Interviewer: How does a binder cover a greasy patch while satisfying the charges around it? That is the problem at this site on a response regulator with CheY-like receiver, AAA-type ATPase and DNA-binding domains.

The target sequence is: MPSAAPILTTTFRVGGAKPYVLLVDDHAPSLRQLHQVVKGAGHSCMVASSGAQAVSHCDLQRPQVIVTDLSMPNLDGRGLAHWIRARYPSVPLILMTGEILDPPTLASIRRTFTAVFRKPIDLERFLNCLDRLMPSERLLEPTLTYLPD

The starting minibinder is: SLSPEELRDRDSKALLLAAVLIEGLRKAGKTEKAARLAALRKKFQALAKAGEDRSAELRELMDVLAEEVSSPDSVLSESQKEFTRKFLAKNQ

The predicted pose of the binder on its target:
Amino acid sequence: MPSAAPILTTTFRVGGAKPYVLLVDDHAPSLRQLHQVVKGAGHSCMVASSGAQAVSHCDLQRPQVIVTDLSMPNLDGRGLAHWIRARYPSVPLILMTGEILDPPTLASIRRTFTAVFRKPIDLERFLNCLDRLMPSERLLEPTLTYLPD
Amino acid sequence: SLSPEELRDRDSKALLLAAVLIEGLRKAGKTEKAARLAALRKKFQALAKAGEDRSAELRELMDVLAEEVSSPDSVLSESQKEFTRKFLAKNQ
Repeated sequence: MPSAAPILTTTFRVGGAKPYVLLVDDHAPSLRQLHQVVKGAGHSCMVASSGAQAVSHCDLQRPQVIVTDLSMPNLDGRGLAHWIRARYPSVPLILMTGEILDPPTLASIRRTFTAVFRKPIDLERFLNCLDRLMPSERLLEPTLTYLPD
Repeated sequence: SLSPEELRDRDSKALLLAAVLIEGLRKAGKTEKAARLAALRKKFQALAKAGEDRSAELRELMDVLAEEVSSPDSVLSESQKEFTRKFLAKNQ
């Protein structure tokens, strides 16, 4: 699978590394399953099993989309959303949750998150959402130029 | 006095910052400090879930965060320090 040859004109990639989806879920089997689904749909992705790992990935490279299971009893999921919004106000956040949310809570969550999916996840709707948020295909040619960090 | 939502947001930020610091300490080989902070975080989280008084635990956590942000050898990245400083300022 040749990556659209970012290598062929590679010396001049604008924005640096390849766009990716960051998947955050502290339940390892669910994270592995989601990772395989997203990769199978053709998206580059990285995984984080905690909010701290997610912050580390973001510090290394801005993700294009973040998908998080912040229905976590660990209470740090709201903190991650706040951190992301402070650092990357335009990065789409997708929430996956097993919780039933009352309308006021859901309205509040929708102000922070671009999309909310209840478990069990409708994979077709989820992948369609990702496709709209990720670049269609390519690398930006002649994108070469380097830009500020 | 903070609203219930403001308390949840505060607690969630505190828990994230503790987790970030624990991870940085472990990567730097400061495992004993990381373990003490992990125990504090676990206790804070349990109290927060129970809706119980956690003022002492929050203060201890904030003191640890403040010390780390001020250290020239901090394990936190600049973006992590910036978010930590904002958290500390808002909650002191």

Designer: Every complex here is a model, and every outcome is predicted rather than measured. The binder's first helix lays Leu16 and Val20 on the patch around target Val55, while its fourth puts Phe83 against target Trp83. The target's Asp59, Asp76 and Arg78 supply the surrounding charges.

Interviewer: Take Asp9→Met, Ala48→Leu and Phe83→Ala. Asp9 forms a salt bridge with target Arg78 and a hydrogen bond with target His82, Ala48 grazes target Leu75, and Phe83 covers the target's His82, Trp83 and Ala86. Would this mutant improve on the start, our first reference?

Designer: No, a large predicted setback, with no reliable placement of the binder. Losing both a charge pair and an aromatic contact is a plausible cause, though their effects can't be separated.

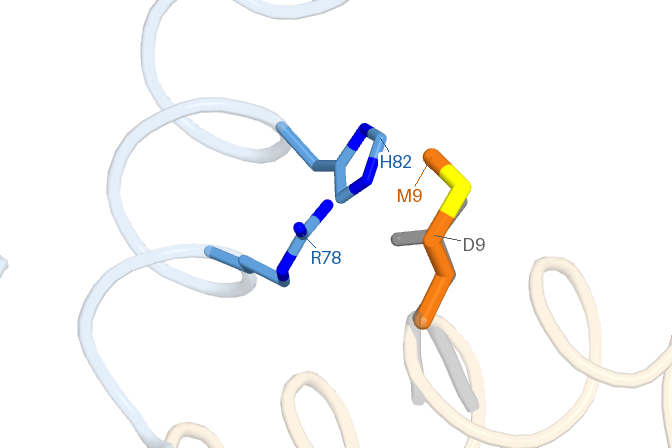
Asp9→Met, laid onto the reference pose, with the old side chain gray, the new one orange, and target Arg78 and His82 blue. In every panel, a dashed line is a polar contact in that particular model; the description keeps to bonds found in a majority of the models.

Interviewer: Ser12, in the binder's first helix, hydrogen-bonds to the backbone of target Leu75 and leans on target Arg78. Is the binder worse after Ser12→Asp?

Designer: No, it is predicted to bind about the same. Asp12 still meets Arg78, but the hydrogen bond goes, as does binder Leu15's contact with Leu75. A negative charge near the arginine may offset those losses. The reference stays.

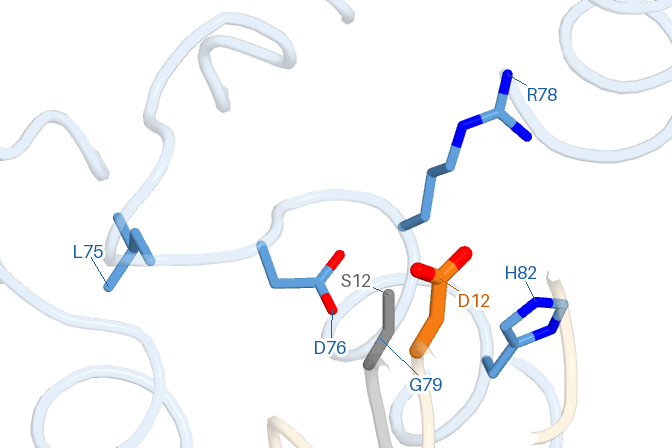
Ser12→Asp with target Leu75, Asp76, Arg78, Gly79 and His82.

Interviewer: Suppose I say Ser12→Gly, removing that same hydroxyl, would impair recognition. True?

Designer: Not true; predicted recognition improves, and this becomes the reference. Gly12 only brushes the target's Leu75, Asp76, Arg78 and Gly79. Space is probably tight enough here that clearance outweighs a hydrogen bond.

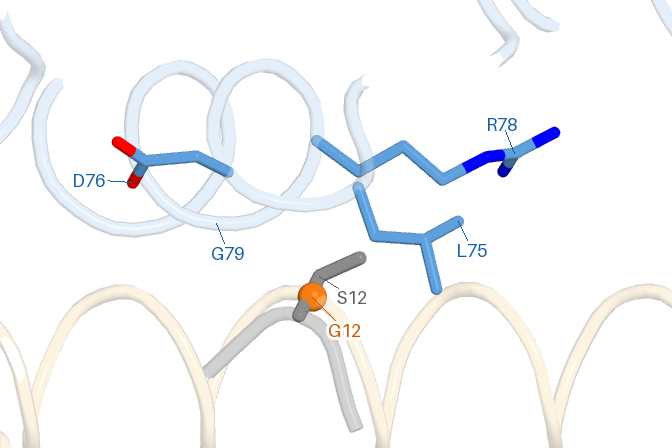
Ser12→Gly with target Leu75, Asp76, Arg78 and Gly79.

Interviewer: Which way does binding move with Ala19→Met, Gly24→Gln and Lys42→Glu? Ala19 skims target Ala52, and the other two make no lasting contact.

Designer: Sharply downward in the prediction. Met19 presses on Ala52, Gln24 just reaches target Ser56, and Glu42 stays clear. Added bulk along the first helix may hinder seating, but no single substitution can be blamed.

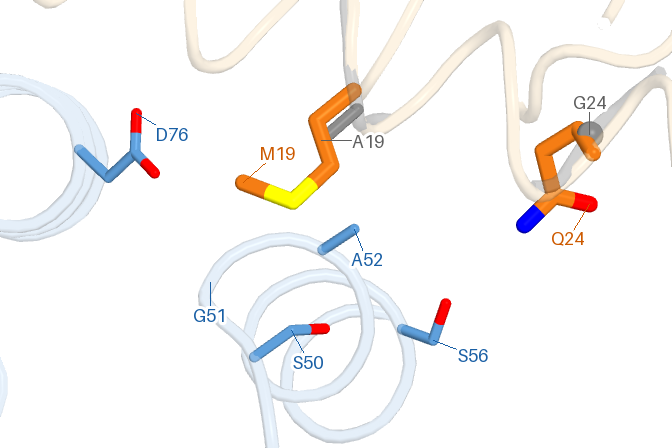
Ala19→Met and Gly24→Gln with target Ser50, Gly51, Ala52, Ser56 and Asp76.

Interviewer: Binder Arg8 lies against target Arg78, positive beside positive. Would Arg8→Trp improve on the reference?

Designer: No, a computed setback. Trp8 contacts the target's Arg78 and Thr105, and binder Glu5 gains a salt bridge to target Arg111. Those contacts look favorable and don't explain the decline.

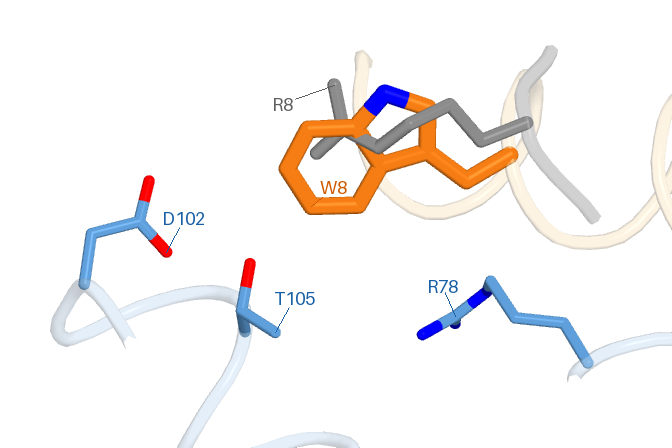
Arg8→Trp with target Arg78, Asp102 and Thr105.

Interviewer: Is the binder worse after Lys13→Ile, Glu23→Asp and Gln92→Asn? Lys13 rests on target His82 and Glu23 on target Ala52, while the terminal Gln92 has no regular partner on the target.

Designer: No, it is predicted to bind better, and all three enter the reference. Ile13 keeps the His82 contact, Asp23 lightly touches the target's Ala52 and Ser56, and Asn92 stays free. Binder Glu5 loses its hydrogen bond to target Ser108. An uncharged, hydrophobic side chain may suit the histidine ring better, but the gain belongs to the group.

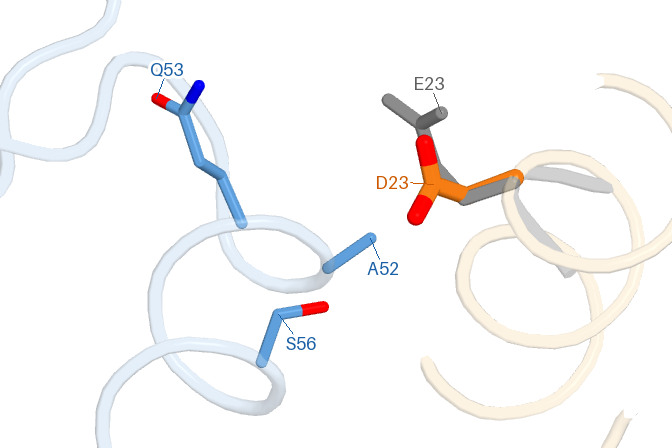
Glu23→Asp with target Ala52, Gln53 and Ser56.

Interviewer: Binder Leu15 nestles against target Leu75. Is it true that Leu15→Tyr would impair recognition?

Designer: True, predicted recognition suffers badly. Tyr15 meets the target's Leu75 and Asp76, and binder Phe44 also reaches Leu75. Binder Glu5 trades target Arg78 for target Ser108 and Arg111. The larger ring may shift the binder away from its better fit.

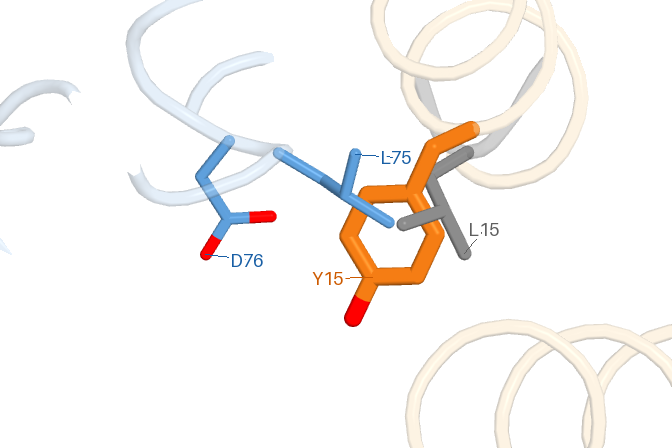
Leu15→Tyr with target Leu75 and Asp76.

Interviewer: Where does binding go with Asp11→Ser, Leu16→Thr and Ala48→Lys? Asp11 and Ala48 graze target Leu75, while Leu16 sits among the target's Gly51, Val55, Gly79 and Trp83.

Designer: Far downward in the model, which finds no dependable bound arrangement. I suspect short, polar threonine serves that hydrophobic patch poorly, although the other substitutions may contribute.

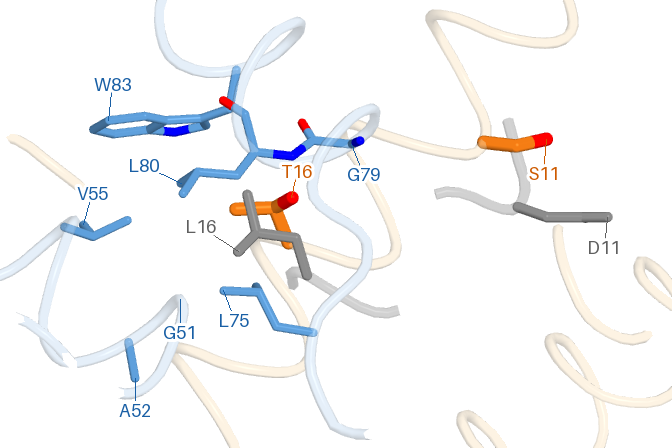
Leu16→Thr and Asp11→Ser with target Gly51, Ala52, Val55, Leu75, Gly79, Leu80 and Trp83.

Interviewer: Asp73 sits in a binder loop without persistent target contact. Would swapping the reference for the Asp73→Asn mutant help?

Designer: No, the prediction is a lateral change, so Asp73 stays. Asn73 is equally unengaged, which suggests this charge matters little to the interface.

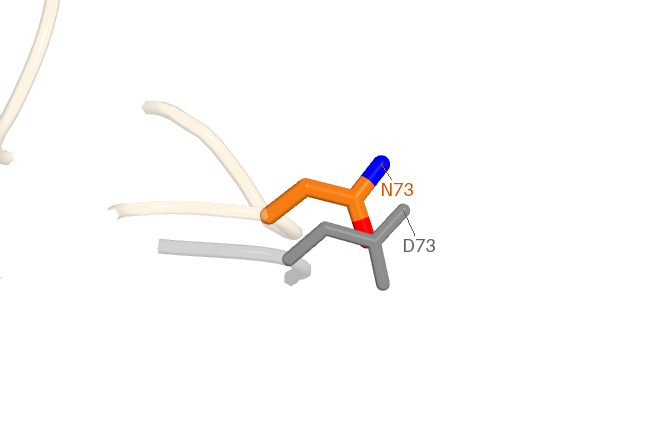
Asp73→Asn, with no target residue near enough to draw.

Interviewer: Is the binder worse after Gly12→Leu, Ile13→Arg and Lys27→Glu? Gly12 brushes the target's Leu75, Arg78 and Gly79, Ile13 lies on target His82, and Lys27 skims target Ser56.

Designer: Yes, it is predicted to bind far worse, and no trustworthy complex emerges. Leucine may not fit where glycine sits, and arginine could be repelled by target Arg78. Neither effect is isolated here.

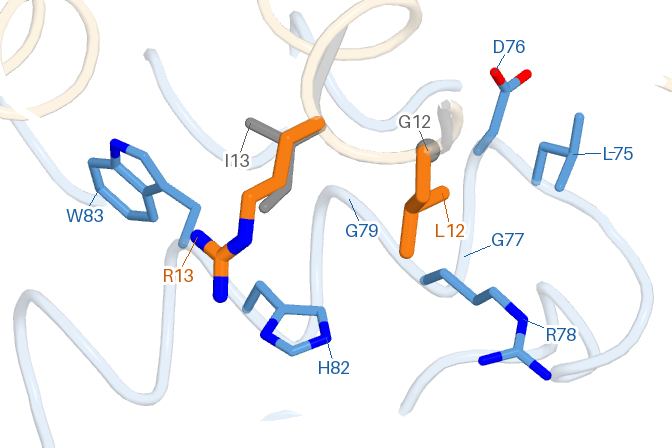
Gly12→Leu and Ile13→Arg, laid onto the reference pose, with target Leu75, Arg78, Gly79, His82 and their neighbors.

Interviewer: Binder Leu15 contacts target Leu75, Leu16 covers the central patch, and Arg41, in the second helix, pairs with target Asp76. Say Leu15→Gly, Leu16→Met and Arg41→Asn would impair recognition. True?

Designer: True, and severely, by the prediction. The binder's position is too uncertain to assign new contacts. Disturbing two hydrophobic contacts and a salt bridge together probably removes too much support.

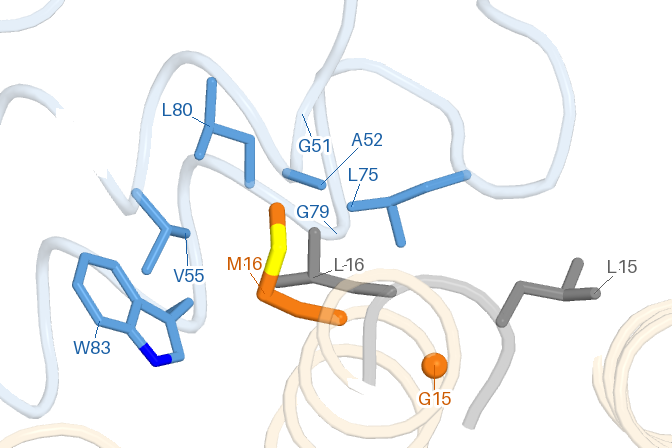
Leu16→Met and Leu15→Gly with target Gly51, Ala52, Val55, Leu75, Gly79, Leu80 and Trp83.

Interviewer: Which direction does binding move with Ala19→Met alone, replacing the methyl group beside target Ala52?

Designer: Downward, as modeled. Met19 makes only glancing contact with the target's Ala52 and Asn74. It apparently finds no pocket for its length, consistent with the earlier mutant that carries it.

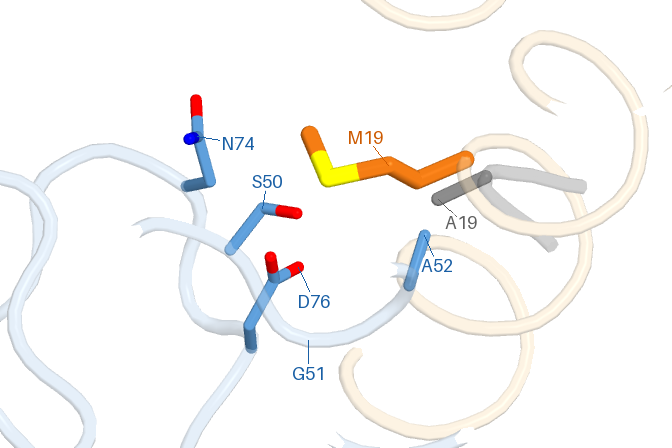
Ala19→Met with target Ser50, Gly51, Ala52, Asn74 and Asp76.

Interviewer: Would Leu16→Val improve on the reference? That leucine spans the target's Gly51, Val55, Gly79 and Trp83.

Designer: No, a major predicted setback. Val16 touches the target's Gly79 and Leu80 but loses the other three partners. Valine is hydrophobic too, so reach and shape seem to matter. That also fits the mutants carrying threonine or methionine here.

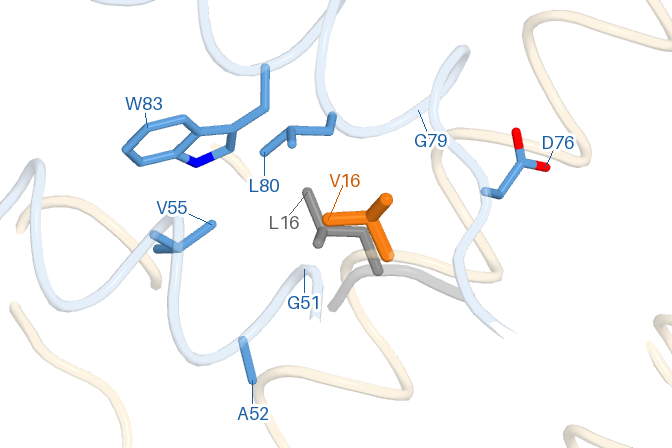
Leu16→Val with target Gly51, Val55, Gly79, Leu80, Trp83 and their neighbors.

Interviewer: Binder Asp11 only just reaches target Leu75. Is the binder worse after Asp11→Ile?

Designer: Yes, it is expected to bind worse. Ile11 still merely grazes Leu75, while binder Gln45 gains contact with target Asn74. The contacts offer no clear reason for the loss.

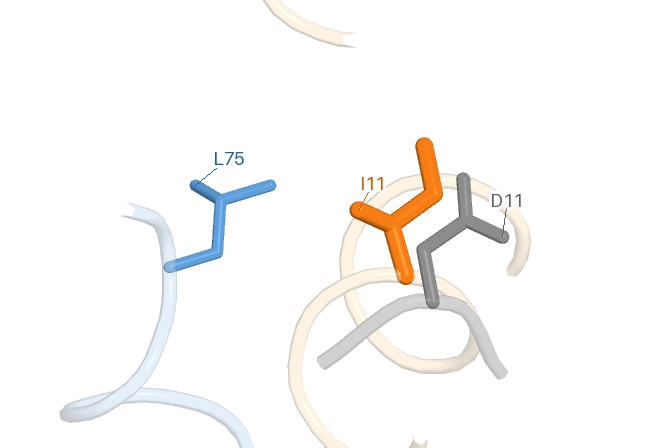
Asp11→Ile with target Leu75.

Interviewer: Arg8→Gly removes the binder side chain lying along target Arg78. Is it true that recognition would be impaired?

Designer: True, predicted recognition declines. Gly8 hardly meets Arg78, and binder Glu5 leaves that residue for the target's Ser108 and Arg111. Since tryptophan also does worse, arginine's long, flexible chain may fit here well enough to outweigh the repulsion.

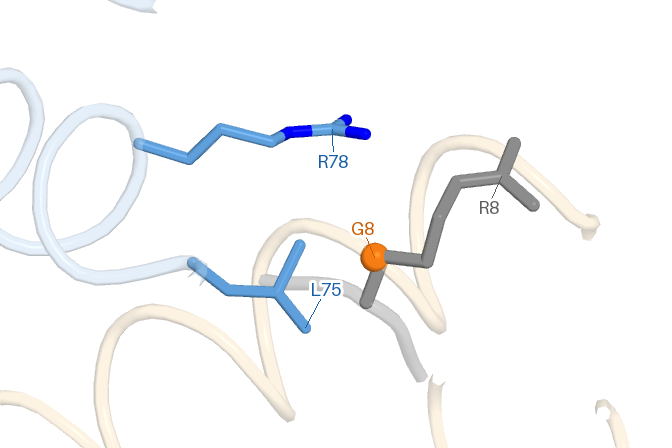
Arg8→Gly with target Leu75 and Arg78.

Interviewer: Which design comes out best overall?

Designer: The one carrying Ser12→Gly, Lys13→Ile, Glu23→Asp and Gln92→Asn. It is predicted to bind far better than the start, with a confidently modeled interface.

Its sequence is: SLSPEELRDRDGIALLLAAVLIDGLRKAGKTEKAARLAALRKKFQALAKAGEDRSAELRELMDVLAEEVSSPDSVLSESQKEFTRKFLAKNN

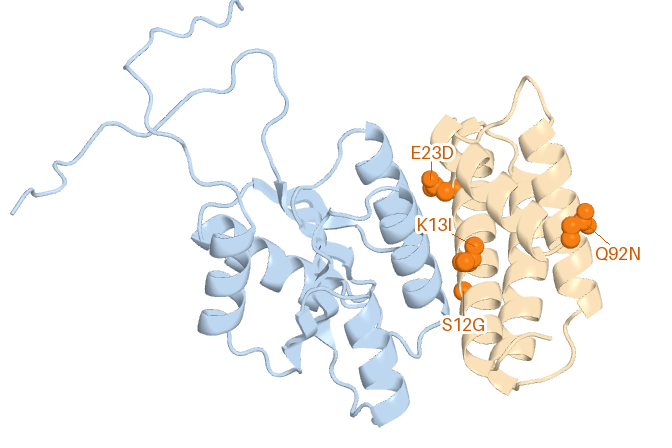
The final complex, with the target pale blue, the binder pale orange, and side chains that differ from the start as orange spheres.

Interviewer: So what does this target want from a binder?

Designer: The predictions favor a closely fitted first helix, with leucine at binder position 16 on the patch around target Val55 and Trp83, leucine at 15 against target Leu75, glycine at 12 and alanine at 19. They prefer Arg8 and Asp11 to the replacements tried, and favor Ile13 and Asp23 as part of a group.

The favored model also keeps binder Val20 and Phe83 on the hydrophobic surface. Around it, binder Glu5 and Asp9 pair with target Arg78, binder Arg41 pairs with target Asp76, and binder Ser77, Ser79 and Gln80 hydrogen-bond to target Asp59, though none of these is tested alone. The predictions argue against adding bulk at 15, 19 and probably 12, shortening Leu16, or stripping salt bridges and hydrophobic contacts together.